User: The target is a Geminicoccaceae bacterium accessory factor of the UbiK family.

Target sequence: MNDPDNLVLALLRKLDQKTDAMRDEMNERFERIETDIRTIKDEMQVTTGMAMRAFGTNDAVNGLIKRMERFEKRLAEIETDRENSNGR

Starting minibinder: MSKKKAEKKAKELEEVIEEIGETAAAIIKNLKDFASNSSPKNKEELIKAVFKLFKKLFKLIDKALKILS

A model of the two together, with the target as the first chain:
């Protein structure tokens, strides 16, 4: 009977280690998402400054449109990375 | 953080990211409308809408960062 108690304790330790590893992975995923969103925020601050000057020419407005379309693409990549990194 | 709390956080974040995307699409639509419009009054309203949408965009970005903090 004593060997089953040692086995159960070893199994509980393995479960605890796996739980800690899952927590670390989730935290790392959220940290990557946060970094990406902060980068996007910085890019949108620049884009807002460009908007102040854009309404004088078609070329400037078209440039602003292209930057906003790139912003949309980055948002889609953030959603895809979140799902794919978890789903494998 | 528990798996259930992480799933709730991820759902809240996804909802905010969707609103960010919708706001960005609205900015793009107003910019395209500005480029094709000849009416000075309509162009002025489109400029106002674009800057209002940029302010909304930053509020949503900050909301997402708060969820992640």
């Amino acid at each position: 009977m004593n060997d089953p108690d040692n086995l159960v304790l070893a199994l509980l330790r393995k479960l605890d280690q796996k739980t800690d590893a899952m927590r670390d992975e989730m935290n790392e995923r959220f940290e990557r998402i946060e970094t990406d969103i902060r980068t996007i925020k910085d890019e949108m601050q620049v884009t807002t400054g460009m908007a102040m000057r854009a309404f004088g020419t078609n070329d400037a407005v078209n440039g602003l449109i292209k930057r906003m379309e790139r912003f949309e693409k980055r948002l889609a990549e953030i959603e895809t990375d979140r799902e794919n990194s978890n789903g494998r | 953080m528990s798996k259930k709390k992480a799933e709730k956080k991820a759902k809240e974040l996804e909802e905010v990211i969707e609103e960010i995307g919708e706001t960005a699409a609205a900015i793009i639509k107003n910019l395209k409308d500005f480029a094709s419009n000849s009416s000075p009054k309509n162009k002025e309203e489109l400029i106002k809408a674009v800057f209002k949408l940029f302010k909304k965009l930053f509020k949503l970005i900050d909301k997402a960062l708060k969820i992640l903090s």

All structures and binding changes here are computed predictions, unconfirmed by measurement.

Does the binder with Ile20Leu and Phe34Leu have improved binding?

Reply: No, predicted binding is on a par. In the binder's first helix, Leu20 keeps target Leu75 but loses Phe71, while Leu34 covers target Phe55 and Val61 as phenylalanine did. These hydrophobic swaps seem tolerated, but the start remains the running best.

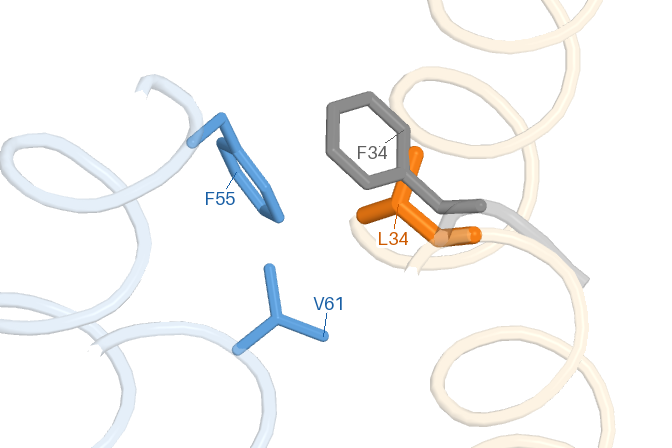
Phe34Leu beside target Phe55 and Val61, with the old side chain gray, the new one orange and target residues blue. Dashes in these pictures mark polar contacts in a single prediction; the text goes by what most predictions agree on, which may be fewer bonds.

User: Do Phe34Met and Ala64Leu tend to improve or spoil binding?

Reply: They tend to spoil it in the predictions. Binder Phe34 lay against target Phe55 and Val61, and Ala64, in the second helix, grazed target Ile37. The variant cannot be placed reliably, so contacts offer no explanation.

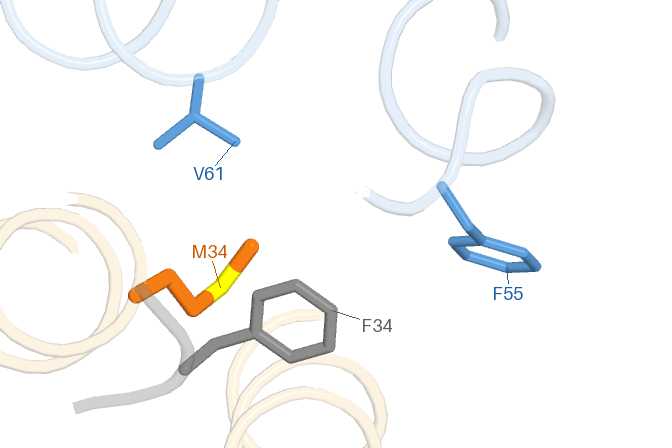
Phe34Met with target Phe55 and Val61.

User: Is Ala64Phe with Leu65Phe an upgrade?

Reply: No, a predicted downgrade. Binder Leu65 rested on target Ile37 and Arg38, with Ala64 alongside. Two adjacent rings may be too bulky here, though their arrangement is uncertain.

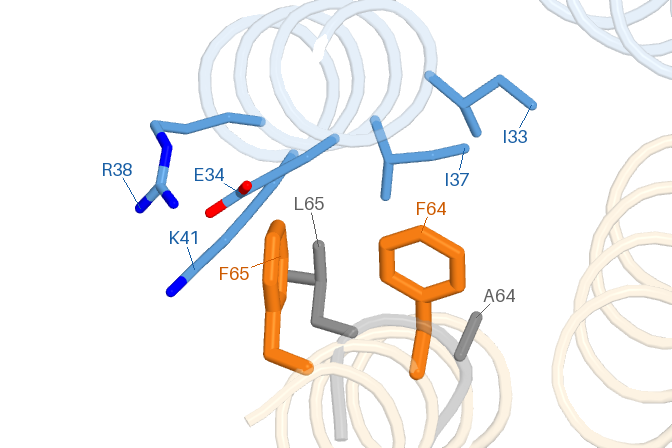
Ala64Phe and Leu65Phe near target Ile37 and Arg38.

User: Do Phe51Ile and Phe54Leu bring about stronger binding?

Reply: No, modelled binding weakens. In the second helix, Phe51 covered target Ala51, Met52 and Phe55, and Phe54 met target Thr47 and Met68. Smaller side chains may underfill this surface, but there is no dependable structure to check.

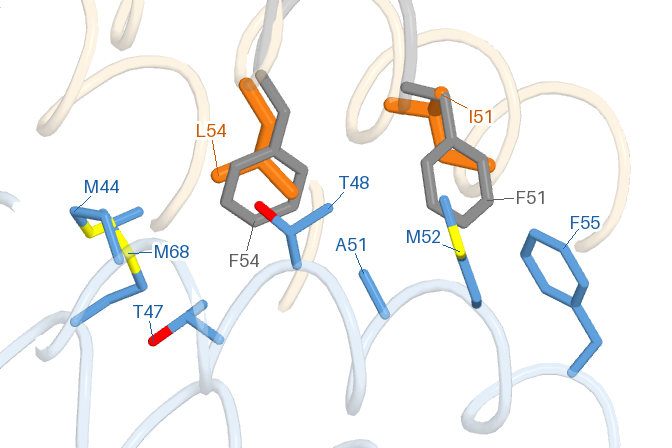
Phe51Ile and Phe54Leu facing target Thr47, Met52, Phe55 and Met68.

User: True or false: Ala10Lys with Leu31Trp changes binding very little.

Reply: False; computed binding deteriorates. In the first helix, Ala10 touched target Phe30, and Leu31 nestled among target Phe55, Leu64 and Ile65. Either larger replacement could crowd its site, although the new contacts are unresolved.

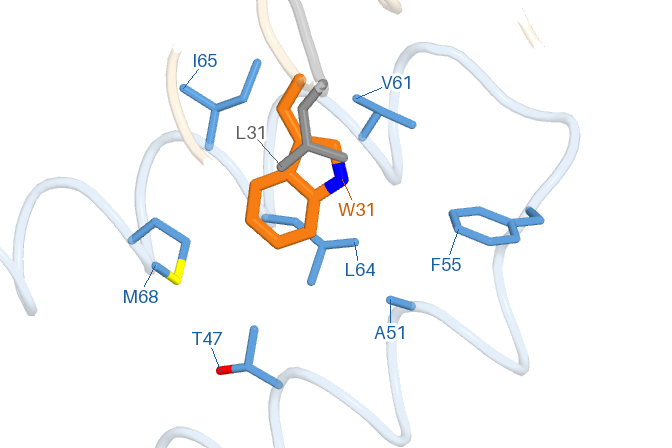
Leu31Trp among target Phe55, Leu64 and Ile65.

User: Does Lys9Ile weaken the interaction?

Reply: Yes, it is predicted to. Binder Lys9 leaned on target Phe30. With no trustworthy placement for the variant, one guess is that short, branched isoleucine cannot follow the ring as lysine's flexible chain does.

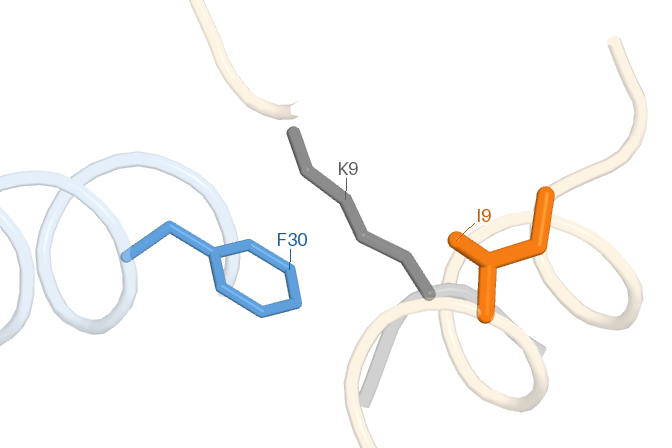
Lys9Ile, overlaid on the earlier design's pose, beside target Phe30.

User: Does the version with Leu31Val and Phe54Tyr have improved binding?

Reply: No, predicted binding is comparable, so neither is kept. Binder Val31 retains target Leu64 and Ile65 but loses Phe55. Binder Tyr54 stays against target Thr47 and adds a hydrogen bond to it, while losing Met68. Gains and losses may cancel.

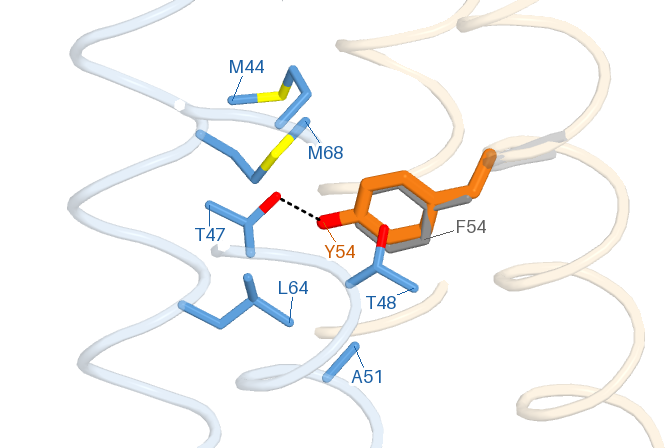
Phe54Tyr with target Thr47 and Met68.

User: Does Ile17Thr tend to improve or spoil binding?

Reply: It seems to do neither in the predictions. Binder Ile17 pressed against target Glu79, which threonine only brushes, and binder Ala10 loses target Phe30. Those contacts appear dispensable here. The start is still the running best.

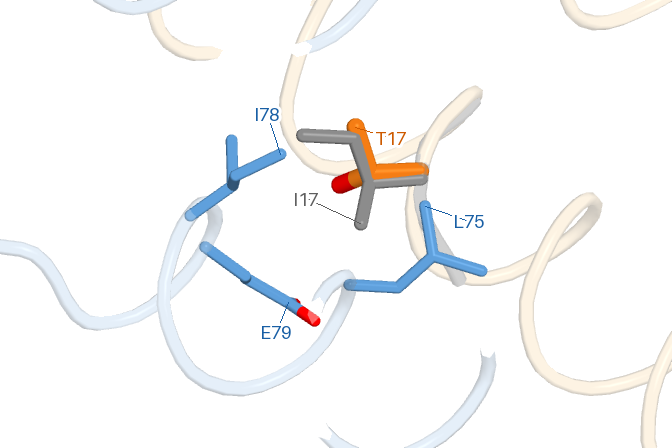
Ile17Thr near target Leu75, Ile78 and Glu79.

User: Is Leu65His an upgrade?

Reply: No, it is computed to be a downgrade. Leucine lay against target Ile37 and Arg38. Histidine's position is uncertain, but a polar ring probably suits the isoleucine and the arginine's hydrocarbon stem less well.

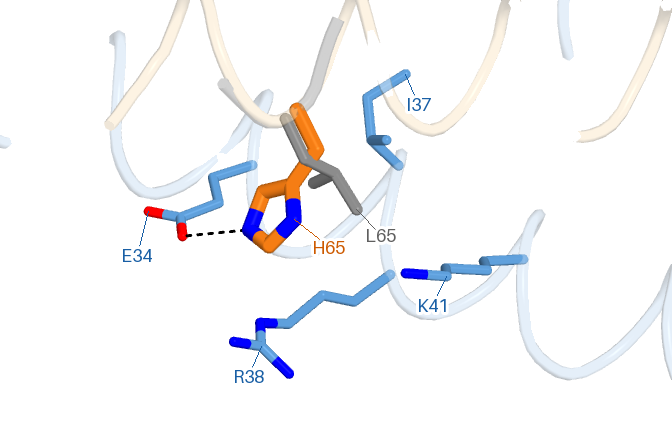
Leu65His beside target Ile37 and Arg38.

User: Do Glu14Gln and Ile20Met bring about stronger binding?

Reply: Yes, far stronger binding is predicted, making this the running best. Binder Glu14 formed a salt bridge with target Arg82 but sat near negatively charged Glu83. Neutral glutamine lies against Arg82 and hydrogen-bonds to it, plausibly escaping that repulsion. Binder Met20 keeps target Leu75 without Phe71, and binder Ile61 gains target Met44. Neither mutation can be credited alone.

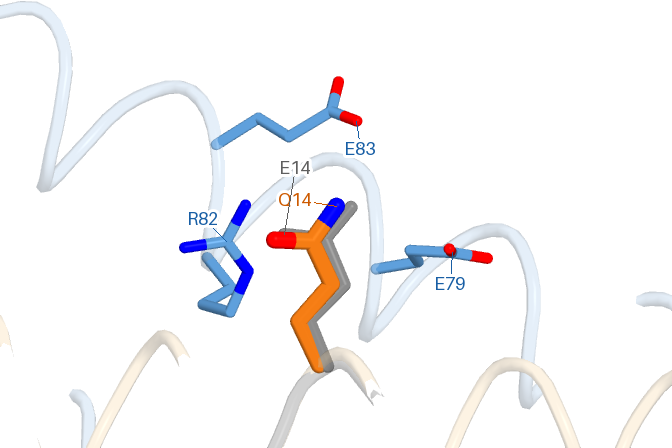
Glu14Gln with target Glu79, Arg82 and Glu83.

User: True or false: Glu18Asn with Phe54Val changes binding very little.

Reply: False; predicted binding deteriorates sharply. Binder Asn18 removes a like charge near target Glu79 and scarcely touches it. Binder Val54 gives up target Thr47 and Met68, merely skimming Met44 and Thr48, and binder Ile61 loses Met44. Losing the ring probably outweighs any charge relief, though the effects are not separated.

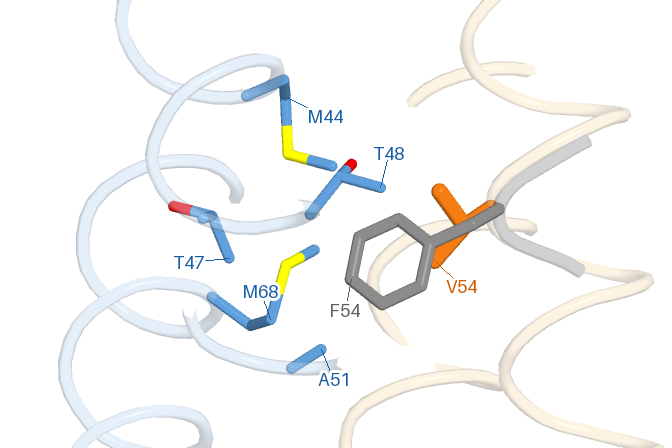
Phe54Val near target Met44, Thr47, Thr48 and Met68.

User: Does Phe58Met weaken the interaction?

Reply: No, the modelled interaction tightens, and the mutation joins the running best. In the second helix, Met58 contacts target Met44 and Gln45 as phenylalanine did, while binder Phe54 gains target Thr48 and Ala51. Flexible methionine may let that neighbouring ring settle closer.

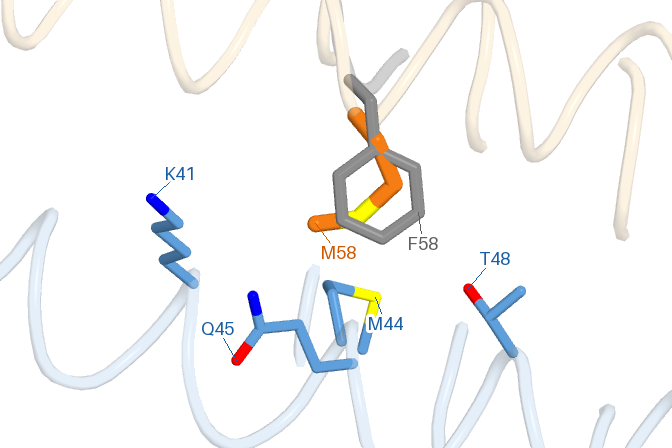
Phe58Met against target Met44 and Gln45.

User: Does adding Ile27Phe and Met58Gln improve binding?

Reply: No, predicted binding declines greatly. Binder Phe27 keeps target Met68, while Gln58 trades packing against target Met44 and Gln45 for a hydrogen bond to Thr48. Some contacts appear elsewhere, but binder Met20 and Ala24 lose target Phe71, which both touch in the running best, and binder Leu31 loses target Val61. Added bulk at 27, polarity at 58, or both could be responsible.

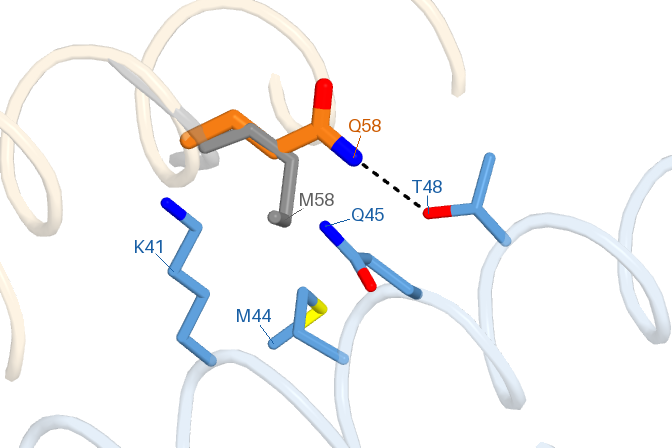
Met58Gln with target Met44, Gln45 and Thr48.

User: Do Ala24Ser and Ala35Val tend to improve or spoil binding?

Reply: They tend to improve it in the predictions, and both carry forward. Binder Ser24 keeps target Phe71 and adds packing and a hydrogen bond with Glu72. Binder Val35 sits against target Asn58 and Val61, which alanine hardly reached. Binder Phe54 gains target Met44, although binder Lys32 loses its salt bridge to target Glu69. Either modest enlargement may improve the fit.

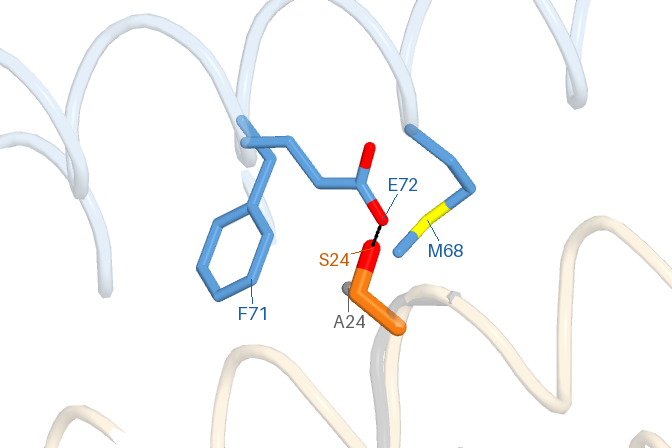
Ala24Ser beside target Met68, Phe71 and Glu72.

User: Is Ile47Ser an upgrade?

Reply: No, more of a predicted sidegrade, and it is not kept. Serine touches target Phe55 as isoleucine did, suggesting that this second-helix position needs little hydrophobic bulk.

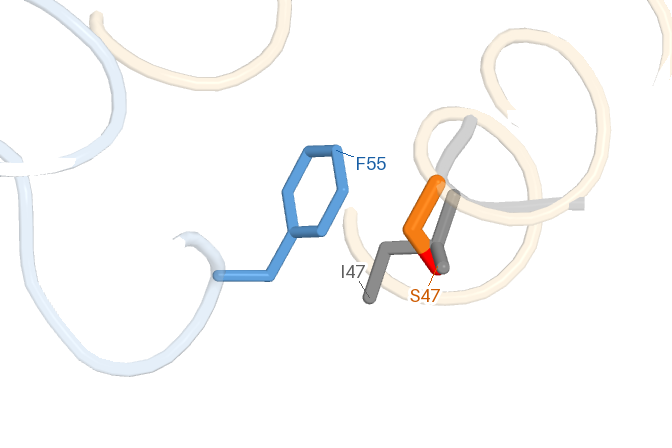
Ile47Ser next to target Phe55.

User: Does Asp62Glu bring about stronger binding?

Reply: No; expected binding matches the running best, which keeps Asp62. Glutamate preserves the salt bridge to target Lys41 and adds packing against it, but the extra length apparently brings little.

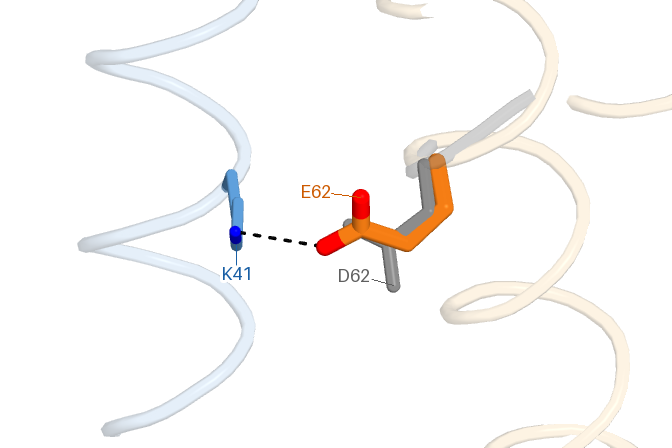
Asp62Glu with target Lys41.

User: Which design comes out best across these rounds?

Reply: The one carrying Glu14Gln, Ile20Met, Ala24Ser, Ala35Val and Phe58Met. It is predicted to bind far better than the start, with a confidently modelled interface.

Final sequence: MSKKKAEKKAKELQEVIEEMGETSAAIIKNLKDFVSNSSPKNKEELIKAVFKLFKKLMKLIDKALKILS

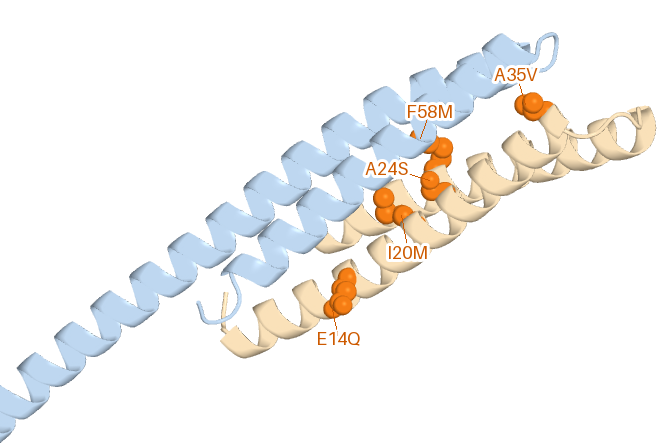
The final complex, with the target pale blue, the binder pale orange and side chains that differ from the start as orange spheres.

User: What does this target want from a binder?

Reply: The predictions favor two helices sharing a long, mostly hydrophobic face. Binder Met20, Ile27, Ile28, Leu31 and Phe34 cover the target from Phe55 to Leu75, while binder Phe51, Phe54, Leu57 and Ile61 line the stretch from Lys41 to Phe55. Position 54 seems to want an aromatic ring, 58 a flexible methionine, 65 leucine and 9 lysine.

As pairs, neutral Gln14 with Met20, and small hydrogen-bonding Ser24 with hydrophobic Val35, are favored. Binder positions 17 and 47 tolerate small polar residues, and either acid serves at 62, opposite target Lys41.

The predictions argue against isoleucine at binder position 9 and histidine at 65. On evidence from paired mutations only, they also discourage removing the ring at 54, making 58 polar, or adding bulk at 10, 27, 31 or 64.